This chapter section follows an antibody Fv against a bacterial RelE/ParE family toxin, the toxin half of a type II toxin-antitoxin system. The site is mostly helical and chemically mixed: acidic side chains crowd much of it, a few basic and polar ones interrupt them, and small oily patches lie between. A binder has to answer the charge without leaving the oily patches uncovered. Every structure and every outcome below was computed by a prediction model; none has been tested at the bench.

Target toxin: MPLLPIEFLPDAIAEAREAHQWYAQRSESAAERFMDELDVAIEAIQRSPERMAAYLHGTQRYLLKRFPYVIVFRVTGELIQVIAVAHGRQRPGYWQRRAK

Starting antibody, the first incumbent: VH: QVQLVQSGAEVKKPGSSVKVSCKASGGSLKHSVVGWVRQAPGQGLEWVGSVAIRSGTTNYARKFQGRVTITADKSSNIAYMELTSLRFEDTAVYYCARGYAYGILLELSGVEPALDVWGQGTTVTVSS VL: QSALTQPPSASGSPGQSVTISCTGTYNDVGDLDYVSWYQQHAGKVPKLMIFEVNKRPSGVPDRFSGSKSGNTASLTVSGLQAEDEADYYCSSSIISVKERVFGGGTKLTVL

A model of the two together, with the target as the first chain:
Amino acid sequence: MPLLPIEFLPDAIAEAREAHQWYAQRSESAAERFMDELDVAIEAIQRSPERMAAYLHGTQRYLLKRFPYVIVFRVTGELIQVIAVAHGRQRPGYWQRRAK
Amino acid sequence: QVQLVQSGAEVKKPGSSVKVSCKASGGSLKHSVVGWVRQAPGQGLEWVGSVAIRSGTTNYARKFQGRVTITADKSSNIAYMELTSLRFEDTAVYYCARGYAYGILLELSGVEPALDVWGQGTTVTVSS
Amino acid sequence: QSALTQPPSASGSPGQSVTISCTGTYNDVGDLDYVSWYQQHAGKVPKLMIFEVNKRPSGVPDRFSGSKSGNTASLTVSGLQAEDEADYYCSSSIISVKERVFGGGTKLTVL
């Protein structure tokens, strides 16, 4: 089956960048591992988006294994849209207006 | 810490080509961009182009479009810049530099990153 | 010419502050959210001093600071020291064409 295209909302890109910069300031190896896990998450979501857990407000989620981040996304027809790269300490659903 | 080591100085004739290598040690370039910047004698810095190591995606300054090819071998942590149809005004020091960015985020955002680690430079002299 | 304009020279005495400007010539660079500054001593490779307008890499002294207003970015060197004598280049990503540009450079002289 062909993979659906995936896009990140601008706010989700910014969140991923901020997370990476936070780790890079403390440990270059941690920053590299964060990006490795993000790559794995994107590949997993694209391969089998329907298998990912349901989440708030009609979205789905992917939890990173070694980092306290959640990839929040939705499938809109022929497109996977990443709405947030959310830190576990953020208020659940703070990204709700992005999901409309 | 990542260090970039470039290939040695080159003396070339007009109309020929040069290929400069840039090898990283002390860390991976997997999620990095490698940028290429040149500096002609007595002149300022000029961006030539870049490659995102993971994907091989390239961006070139319009001035060099059609004459430059930037490639990467991510398994060996090496990037290359090849410049063809050399002219006297291509005489310069050519630097590679690591982008302070993340491969997939570069492709999603379109941002060329700031250059935080620089190679020692490769002098290319074009003379007859 | 370059989309970023810098004064060709600047000077100050030890202990003073000097500000170097970098002005965009296109709407794309008016954002300047990704401006970076590079220091280059004579005969040396460039060194990143500031990225993303006002962020300092580890190891850069806090007397180097960056800011922006409108389509102009600024590098301020406070507590000027003899070792600050160098060429300084601003640079920005131009997102619309996926390029990077450098300003023409500013020679900073410490008197």

Residues are numbered sequentially along each chain, not by an antibody scheme. In the starting model, heavy-chain Lys30, Arg54 and Arg98 formed salt bridges with target Asp36, Asp39 and Glu28. Heavy-chain Leu105 and Leu108 covered target Ile13, while light-chain residues met target Arg17 and Gln21.

## Round 1: heavy-chain Tyr102His

Tyr102 sits in CDR-H3, the loop central to this interface, where its ring lay against target Met35. The mutation exchanged it for the smaller, more polar histidine.

Tyr102His was evaluated for its effect on binding to the target, and the predicted call was unfavorable. The incumbent stayed as it was. The model could not settle on a reliable placement for the altered antibody, so its contacts explain little; a poorer match to the oily methionine may have contributed.

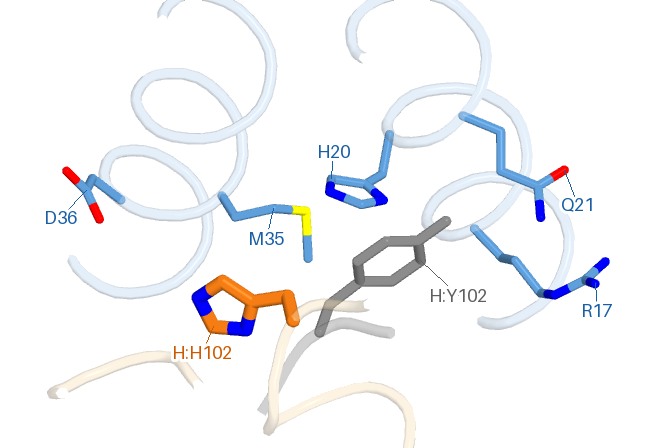
Heavy-chain Tyr102His, with the old side chain in gray, the new one in orange and target residues Arg17, His20, Gln21, Met35 and Asp36 in blue. Here and below, any dashes link polar atoms that lie close in one sampled model; a bond that most other predictions lack is treated as absent in the text.

## Round 2: heavy-chain Ser28Thr and Ala101Gly

Ser28, in CDR-H1, only grazed target Glu32. Ala101, in CDR-H3, had no lasting contact with the target. Both were changed together.

With Ser28Thr and Ala101Gly, the overall complex was predicted to be more tightly bound, and the pair entered the incumbent. Thr28 now rested against Glu32, and Gly101 came marginally close to target His20. Tyr102 gained contact with target Asp39, including a hydrogen bond to its backbone, though Arg98 lost its salt bridge with Glu28. Threonine's extra methyl group probably helped it reach Glu32, but the two mutations were not separated.

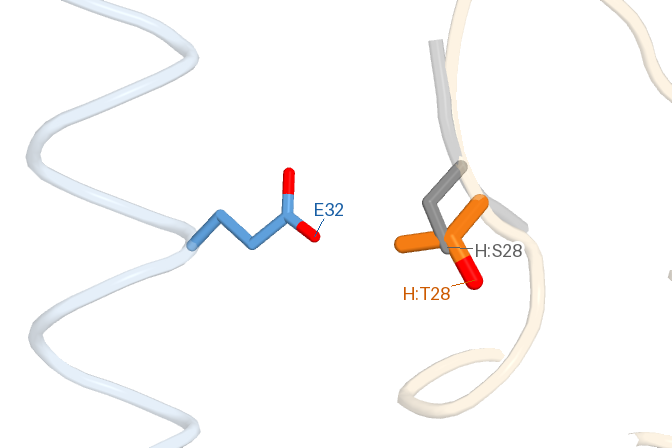
Heavy-chain Ser28Thr beside target Glu32.

## Round 3: heavy-chain Leu106Asp and Glu112Gln, light-chain Asn54Ser

Leu106 and Glu112 lie in CDR-H3, and light-chain Asn54 in CDR-L2. None of the three held a lasting contact with the target.

For this trio, the model expected binding to rise, and all three mutations were carried forward. Asp106 formed a salt bridge with target Arg17, a natural pairing of opposite charges, while Gln112 and Ser54 still touched nothing. Arg98 recovered its bridge to Glu28, and Tyr100 and the backbone of Gly101 engaged His20. In exchange, heavy-chain His31 lost contacts with Asp36 and Asp39. The new salt bridge is a plausible contributor, not a proven one.

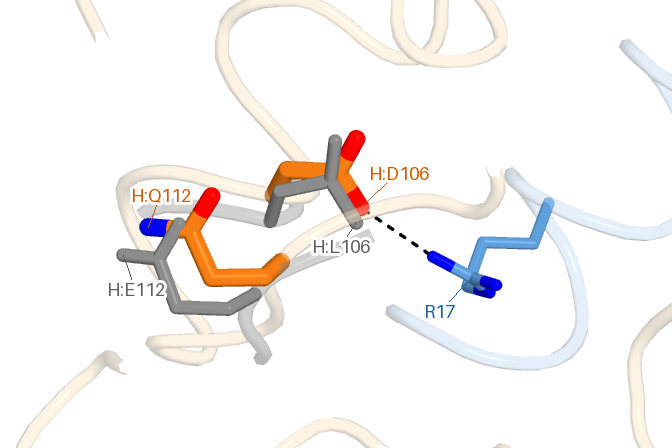
Heavy-chain Leu106Asp and Glu112Gln, with target Arg17.

## Round 4: heavy-chain Arg98Thr

Arg98, in CDR-H3, paired with target Glu28. Threonine is shorter and uncharged.

With Arg98Thr, predicted binding came out far weaker than for the incumbent, which was retained. Thr98 made no lasting contact, and neighboring Tyr100 also lost its place against His20. The likely reason is the loss of positive charge opposite Glu28.

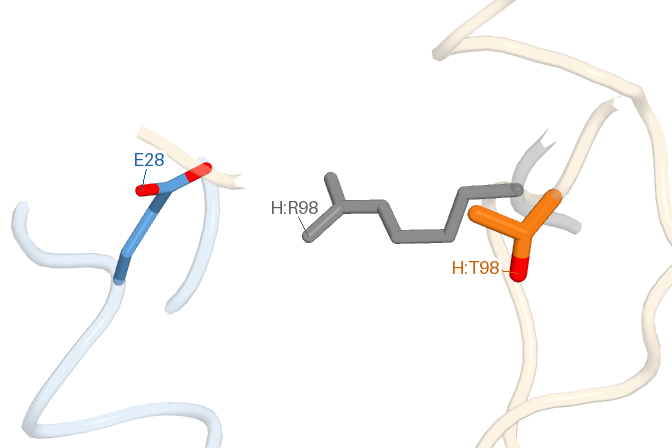
Heavy-chain Arg98Thr near target Glu28.

## Round 5: heavy-chain Arg54His, Gly101Ser and Tyr102His

Arg54, in CDR-H2, held a salt bridge with Asp39. In CDR-H3, the backbone of Gly101 hydrogen-bonded to His20, while Tyr102 lay against Arg17, His20 and Gln21 and hydrogen-bonded to Gln21.

In the presence of these three mutations, binding to the target appeared greatly diminished in the prediction, and none was kept. His54 only skimmed Asp39. Ser101 preserved the backbone hydrogen bond, and His102 kept its contacts with Arg17 and Gln21 but not His20. Thr28 and Tyr100 also lost contacts. Losing the Arg54 salt bridge probably hurt, but the round cannot apportion the blame.

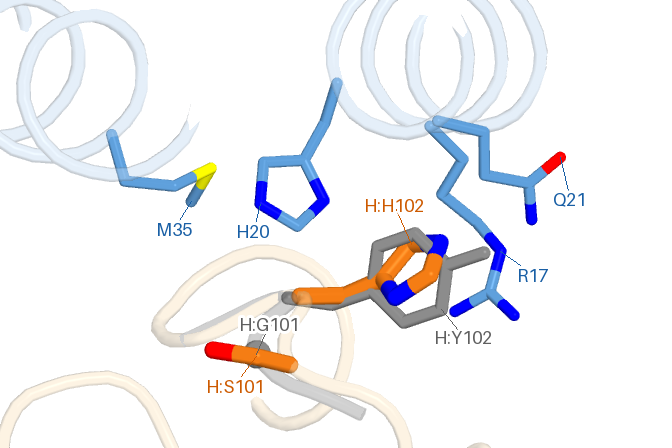
Heavy-chain Tyr102His and Gly101Ser, with target Arg17, His20, Gln21 and Met35.

## Round 6: heavy-chain Asp106Tyr

This mutation replaced the CDR-H3 aspartate that bridged to Arg17 with a large, uncharged aromatic residue.

Asp106Tyr was evaluated for its effect on binding to the target, and the predicted call was neutral. The incumbent kept Asp106. Tyr106 made only slight contact with Arg17, and the contacts of Thr28 with Glu32, Arg98 with Glu28 and Tyr100 with His20 disappeared. His31 regained Asp36 and Asp39, however, and Tyr102 regained a hydrogen bond to the backbone of Met35. These gains may have offset the losses, so the Asp106 bridge did not look indispensable.

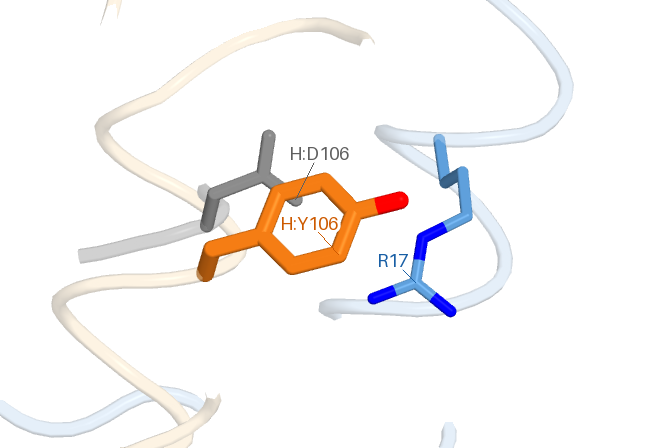
Heavy-chain Asp106Tyr beside target Arg17.

## Round 7: heavy-chain Gly103Asp

Gly103, in CDR-H3, made only glancing contact with Met35. Aspartate gave this position a side chain and a negative charge.

With Gly103Asp, the overall complex was predicted to be more tightly bound, and the mutation joined the incumbent. Asp103 itself had no lasting contact. Around it, His31 regained Asp36 and Asp39, and Tyr102 its hydrogen bond to the Met35 backbone, while the contacts of Tyr100 and Gly101 with His20 were lost. The benefit seems indirect, and the contacts do not establish its cause.

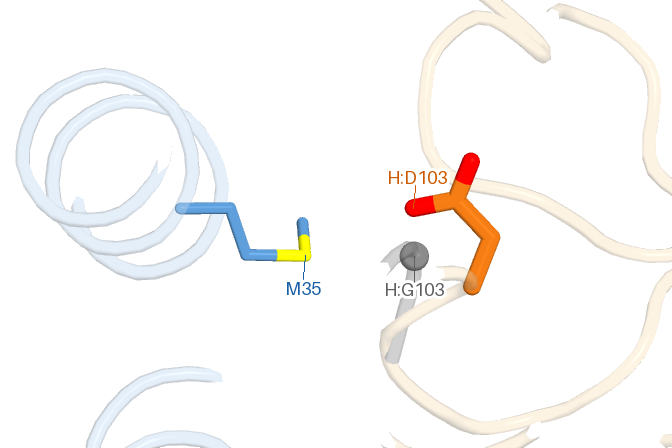
Heavy-chain Gly103Asp near target Met35.

## Round 8: light-chain Phe51Val and Ser58Glu

Phe51, a framework residue, lay against Gln21. Ser58, in CDR-L2, hydrogen-bonded to Gln25 through its backbone.

With Phe51Val and Ser58Glu, the overall complex was predicted to be much more loosely bound, and both were dropped. The antibody settled differently on the toxin, neither new residue held a contact, and Arg98 lost its bridge to Glu28. Valine's smaller size and glutamate's added negative charge near an acidic surface are both plausible causes, but they were not tested apart.

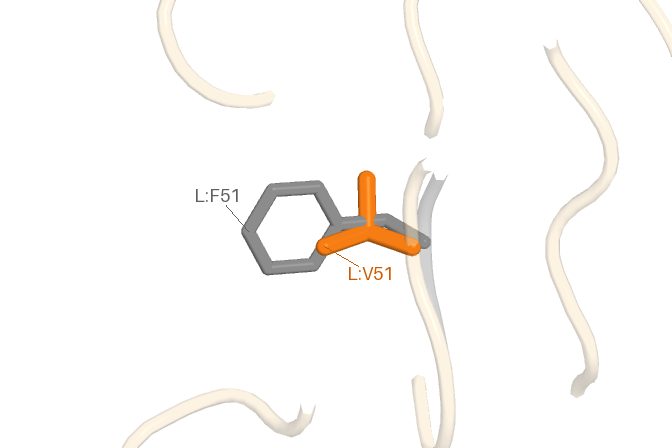
Light-chain Phe51Val, with the old binder laid onto the new pose and no target residue close enough to be drawn.

## Round 9: heavy-chain Tyr100Phe

Tyr100, in CDR-H3, now rested against target Ala24. The mutation removed its hydroxyl group and kept the ring.

For Tyr100Phe, the model expected binding to rise, and the mutation was carried forward. Phe100 covered both Gln21 and Ala24, although Leu105 lost its contact with target Phe8. A less polar ring probably suited the small, oily alanine better.

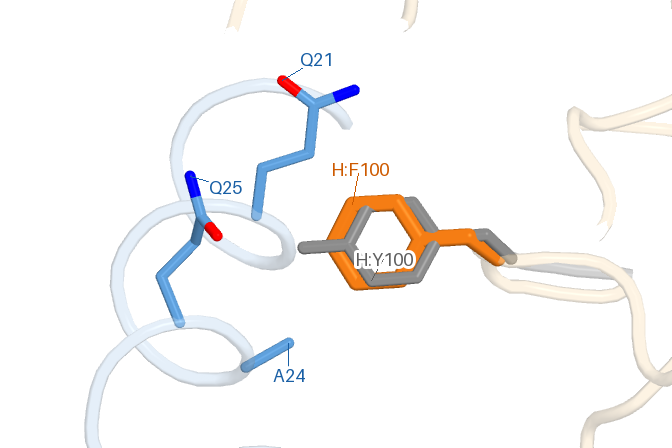
Heavy-chain Tyr100Phe over target Gln21, Ala24 and Gln25.

## Round 10: heavy-chain Lys30Arg and Arg54His, light-chain Phe51Tyr

Lys30, in CDR-H1, bridged to Asp36, and Arg54 bridged to Asp39. Light-chain Phe51 lay against Gln21 and Gln25.

With these three mutations, predicted binding came out weaker than for the incumbent, which was left unchanged. Arg30 bridged to both Glu32 and Asp36, and Tyr51 hydrogen-bonded to Gln25 while still covering Gln21. His54, however, lost Asp39 altogether, and heavy-chain Ile104 left target Ile42. The missing Arg54 bridge may have outweighed the gains, though the mutations came together.

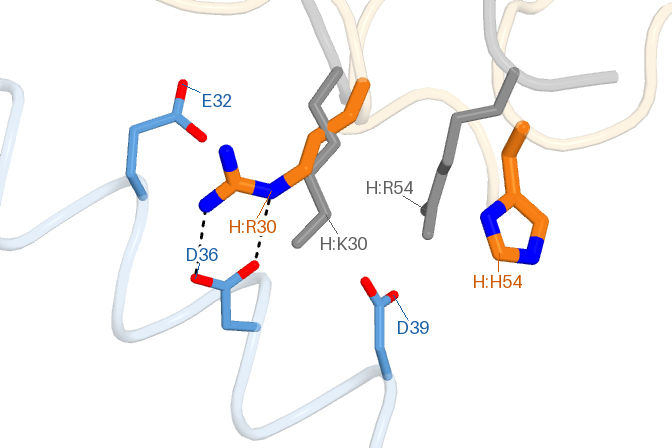
Heavy-chain Lys30Arg and Arg54His, with target Glu32, Asp36 and Asp39.

## Round 11: heavy-chain Arg98His

Arg98 again bridged to Glu28. Histidine is shorter and often uncharged near neutral pH.

In the presence of Arg98His, binding to the target appeared greatly diminished in the prediction, and Arg98 was retained. His98 had no lasting contact, and the antibody moved on the toxin. Asp103 picked up a salt bridge with Arg17, but Thr28 and His31 lost contacts. As with threonine, the probable fault was the lack of a long, reliably charged side chain.

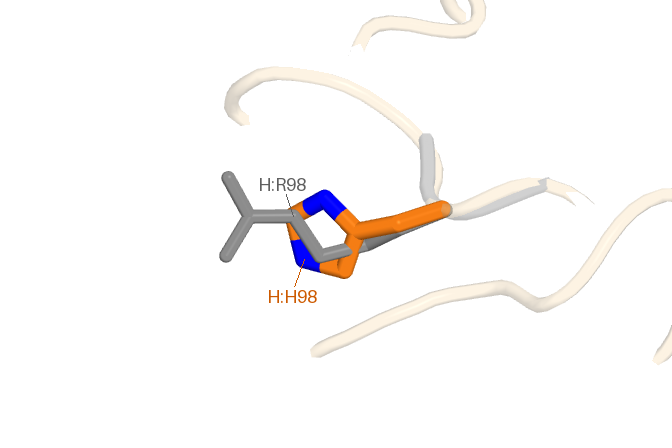
Heavy-chain Arg98His, with the old binder laid onto the new pose and no target residue close enough to be drawn.

## Round 12: light-chain Ser58Asn

Ser58 touched Gln25 and hydrogen-bonded to it through its backbone. Asparagine is larger but also polar and uncharged.

Ser58Asn was evaluated for its effect on binding to the target, and the predicted call was neutral, so serine stayed. Asn58 kept the backbone hydrogen bond but lost the side-chain packing. Retaining that bond without adding charge may explain the tolerance.

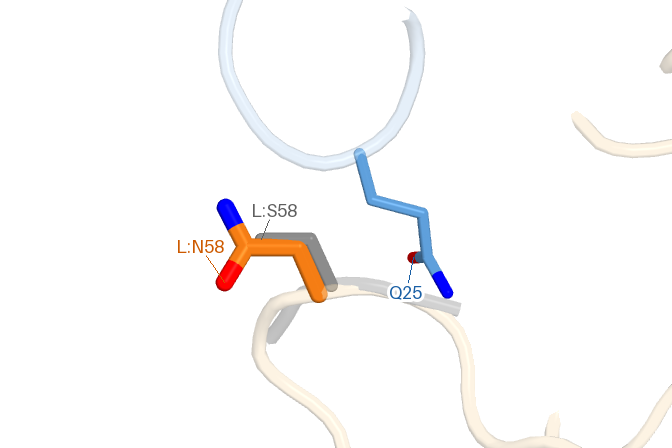
Light-chain Ser58Asn beside target Gln25.

## Round 13: light-chain Glu52Asp

Glu52, in CDR-L2, hydrogen-bonded to Gln21 but sat close to the like-charged target Glu18. Aspartate keeps the charge on a shorter side chain.

With Glu52Asp, the overall complex was predicted to be just as tightly bound, and the incumbent was unchanged. Asp52 kept the hydrogen bond to Gln21 and gained a salt bridge with Arg17, which light-chain Tyr34 also touched. The preserved negative charge probably made the two residues interchangeable here.

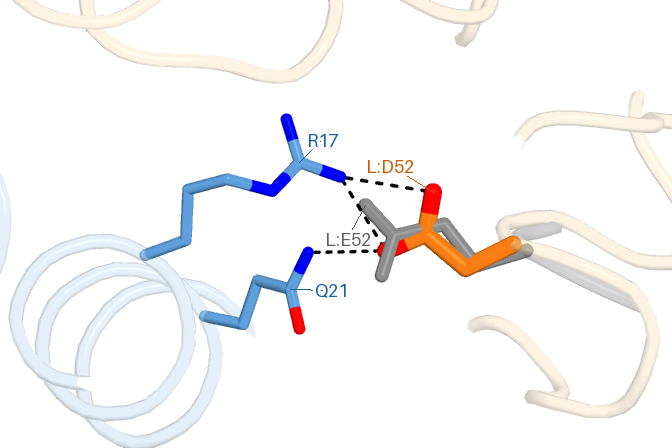
Light-chain Glu52Asp, with target Arg17 and Gln21.

## Round 14: heavy-chain Tyr102Arg

By this stage Tyr102 lay against Met35 and Leu38, hydrogen-bonded to the backbones of Met35 and Asp39, and made a further hydrogen bond to Asp39. Arginine offered length and positive charge instead.

For Tyr102Arg, the model expected binding to fall sharply, and the mutation was rejected. Arg102 touched His20 and Met35 and hydrogen-bonded to His20, but the links to Leu38 and Asp39 vanished. Ile104 also left Ile42. Positive charge apparently did not replace an aromatic ring over this partly oily surface.

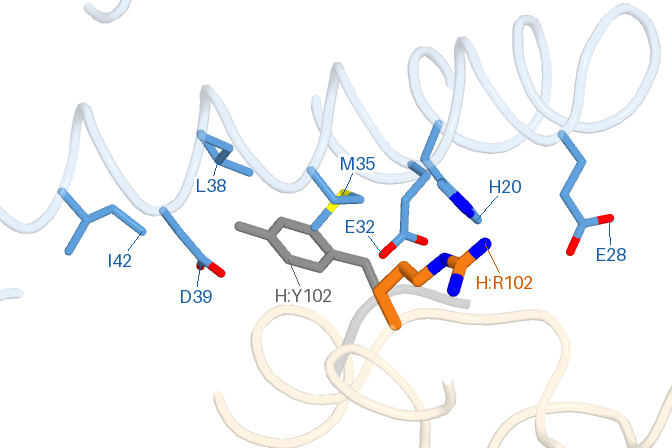
Heavy-chain Tyr102Arg, with target His20, Glu28, Glu32, Met35, Leu38, Asp39 and Ile42.

## Round 15: heavy-chain Tyr102Leu

The same tyrosine, with the same contacts, was now exchanged for leucine, which is oily but has neither ring nor hydroxyl.

With Tyr102Leu, predicted binding came out far weaker than for the incumbent, and Tyr102 was kept. Leu102 touched His20 and Met35 but made no hydrogen bond. Oiliness alone was probably insufficient where tyrosine had also satisfied polar groups.

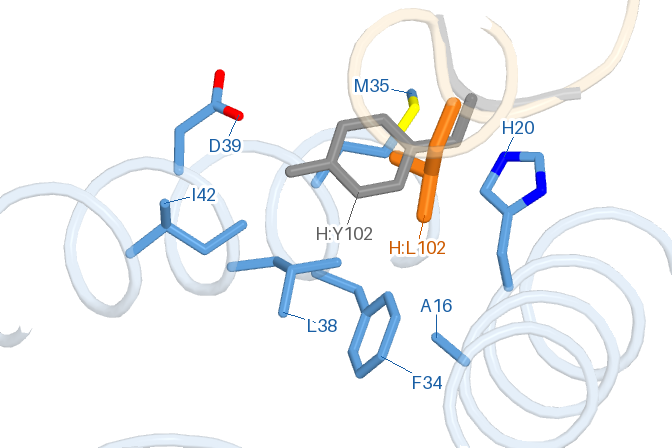
Heavy-chain Tyr102Leu, with target Ala16, His20, Phe34, Met35, Leu38, Asp39 and Ile42.

## The final design

The overall best was the incumbent from round 9, carrying heavy-chain Ser28Thr, Tyr100Phe, Ala101Gly, Gly103Asp, Leu106Asp and Glu112Gln, with light-chain Asn54Ser. Its binding was predicted to be far stronger than the starting antibody's.

Final antibody: VH: QVQLVQSGAEVKKPGSSVKVSCKASGGTLKHSVVGWVRQAPGQGLEWVGSVAIRSGTTNYARKFQGRVTITADKSSNIAYMELTSLRFEDTAVYYCARGFGYDILDELSGVQPALDVWGQGTTVTVSS VL: QSALTQPPSASGSPGQSVTISCTGTYNDVGDLDYVSWYQQHAGKVPKLMIFEVSKRPSGVPDRFSGSKSGNTASLTVSGLQAEDEADYYCSSSIISVKERVFGGGTKLTVL

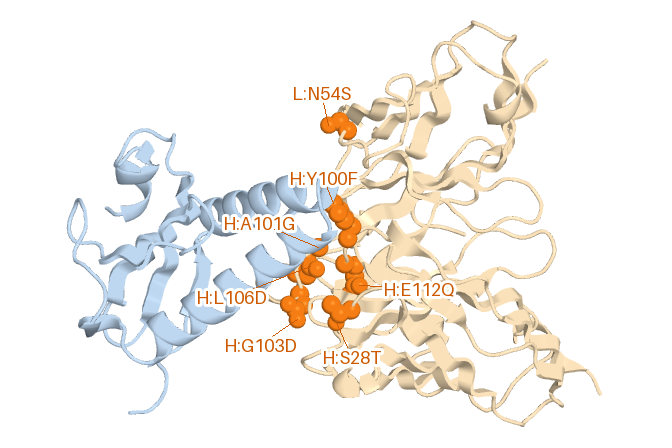
The whole final complex, with the target in pale blue, the binder in pale orange and the side chains changed from the start as orange spheres.

## What this target wanted from a binder

The predictions favored a long, positively charged residue at heavy-chain position 98, facing Glu28: threonine and histidine both cost heavily. They favored tyrosine at 102, where a ring and a hydroxyl together served Met35, Leu38 and Asp39; histidine, arginine and leucine all fell short. Phenylalanine suited position 100, beside Ala24.

Other lessons are softer. Arg54 seemed worth keeping opposite Asp39, since both sets containing histidine there lost, but neither tested it alone. Asp103 helped without a direct contact. Asp106 could pair with Arg17, yet tyrosine did equally well. Thr28 was favored only alongside Ala101Gly.

On the light chain, position 52 accepted either acid, and position 58 accepted serine or asparagine. Adding an acid at 58 while shrinking Phe51 was best avoided, though which change did the harm remains open. Overall, the predictions favored basic side chains opposite the toxin's acids and aromatic ones over its oily patches, and gave little support to trading either for a smaller residue.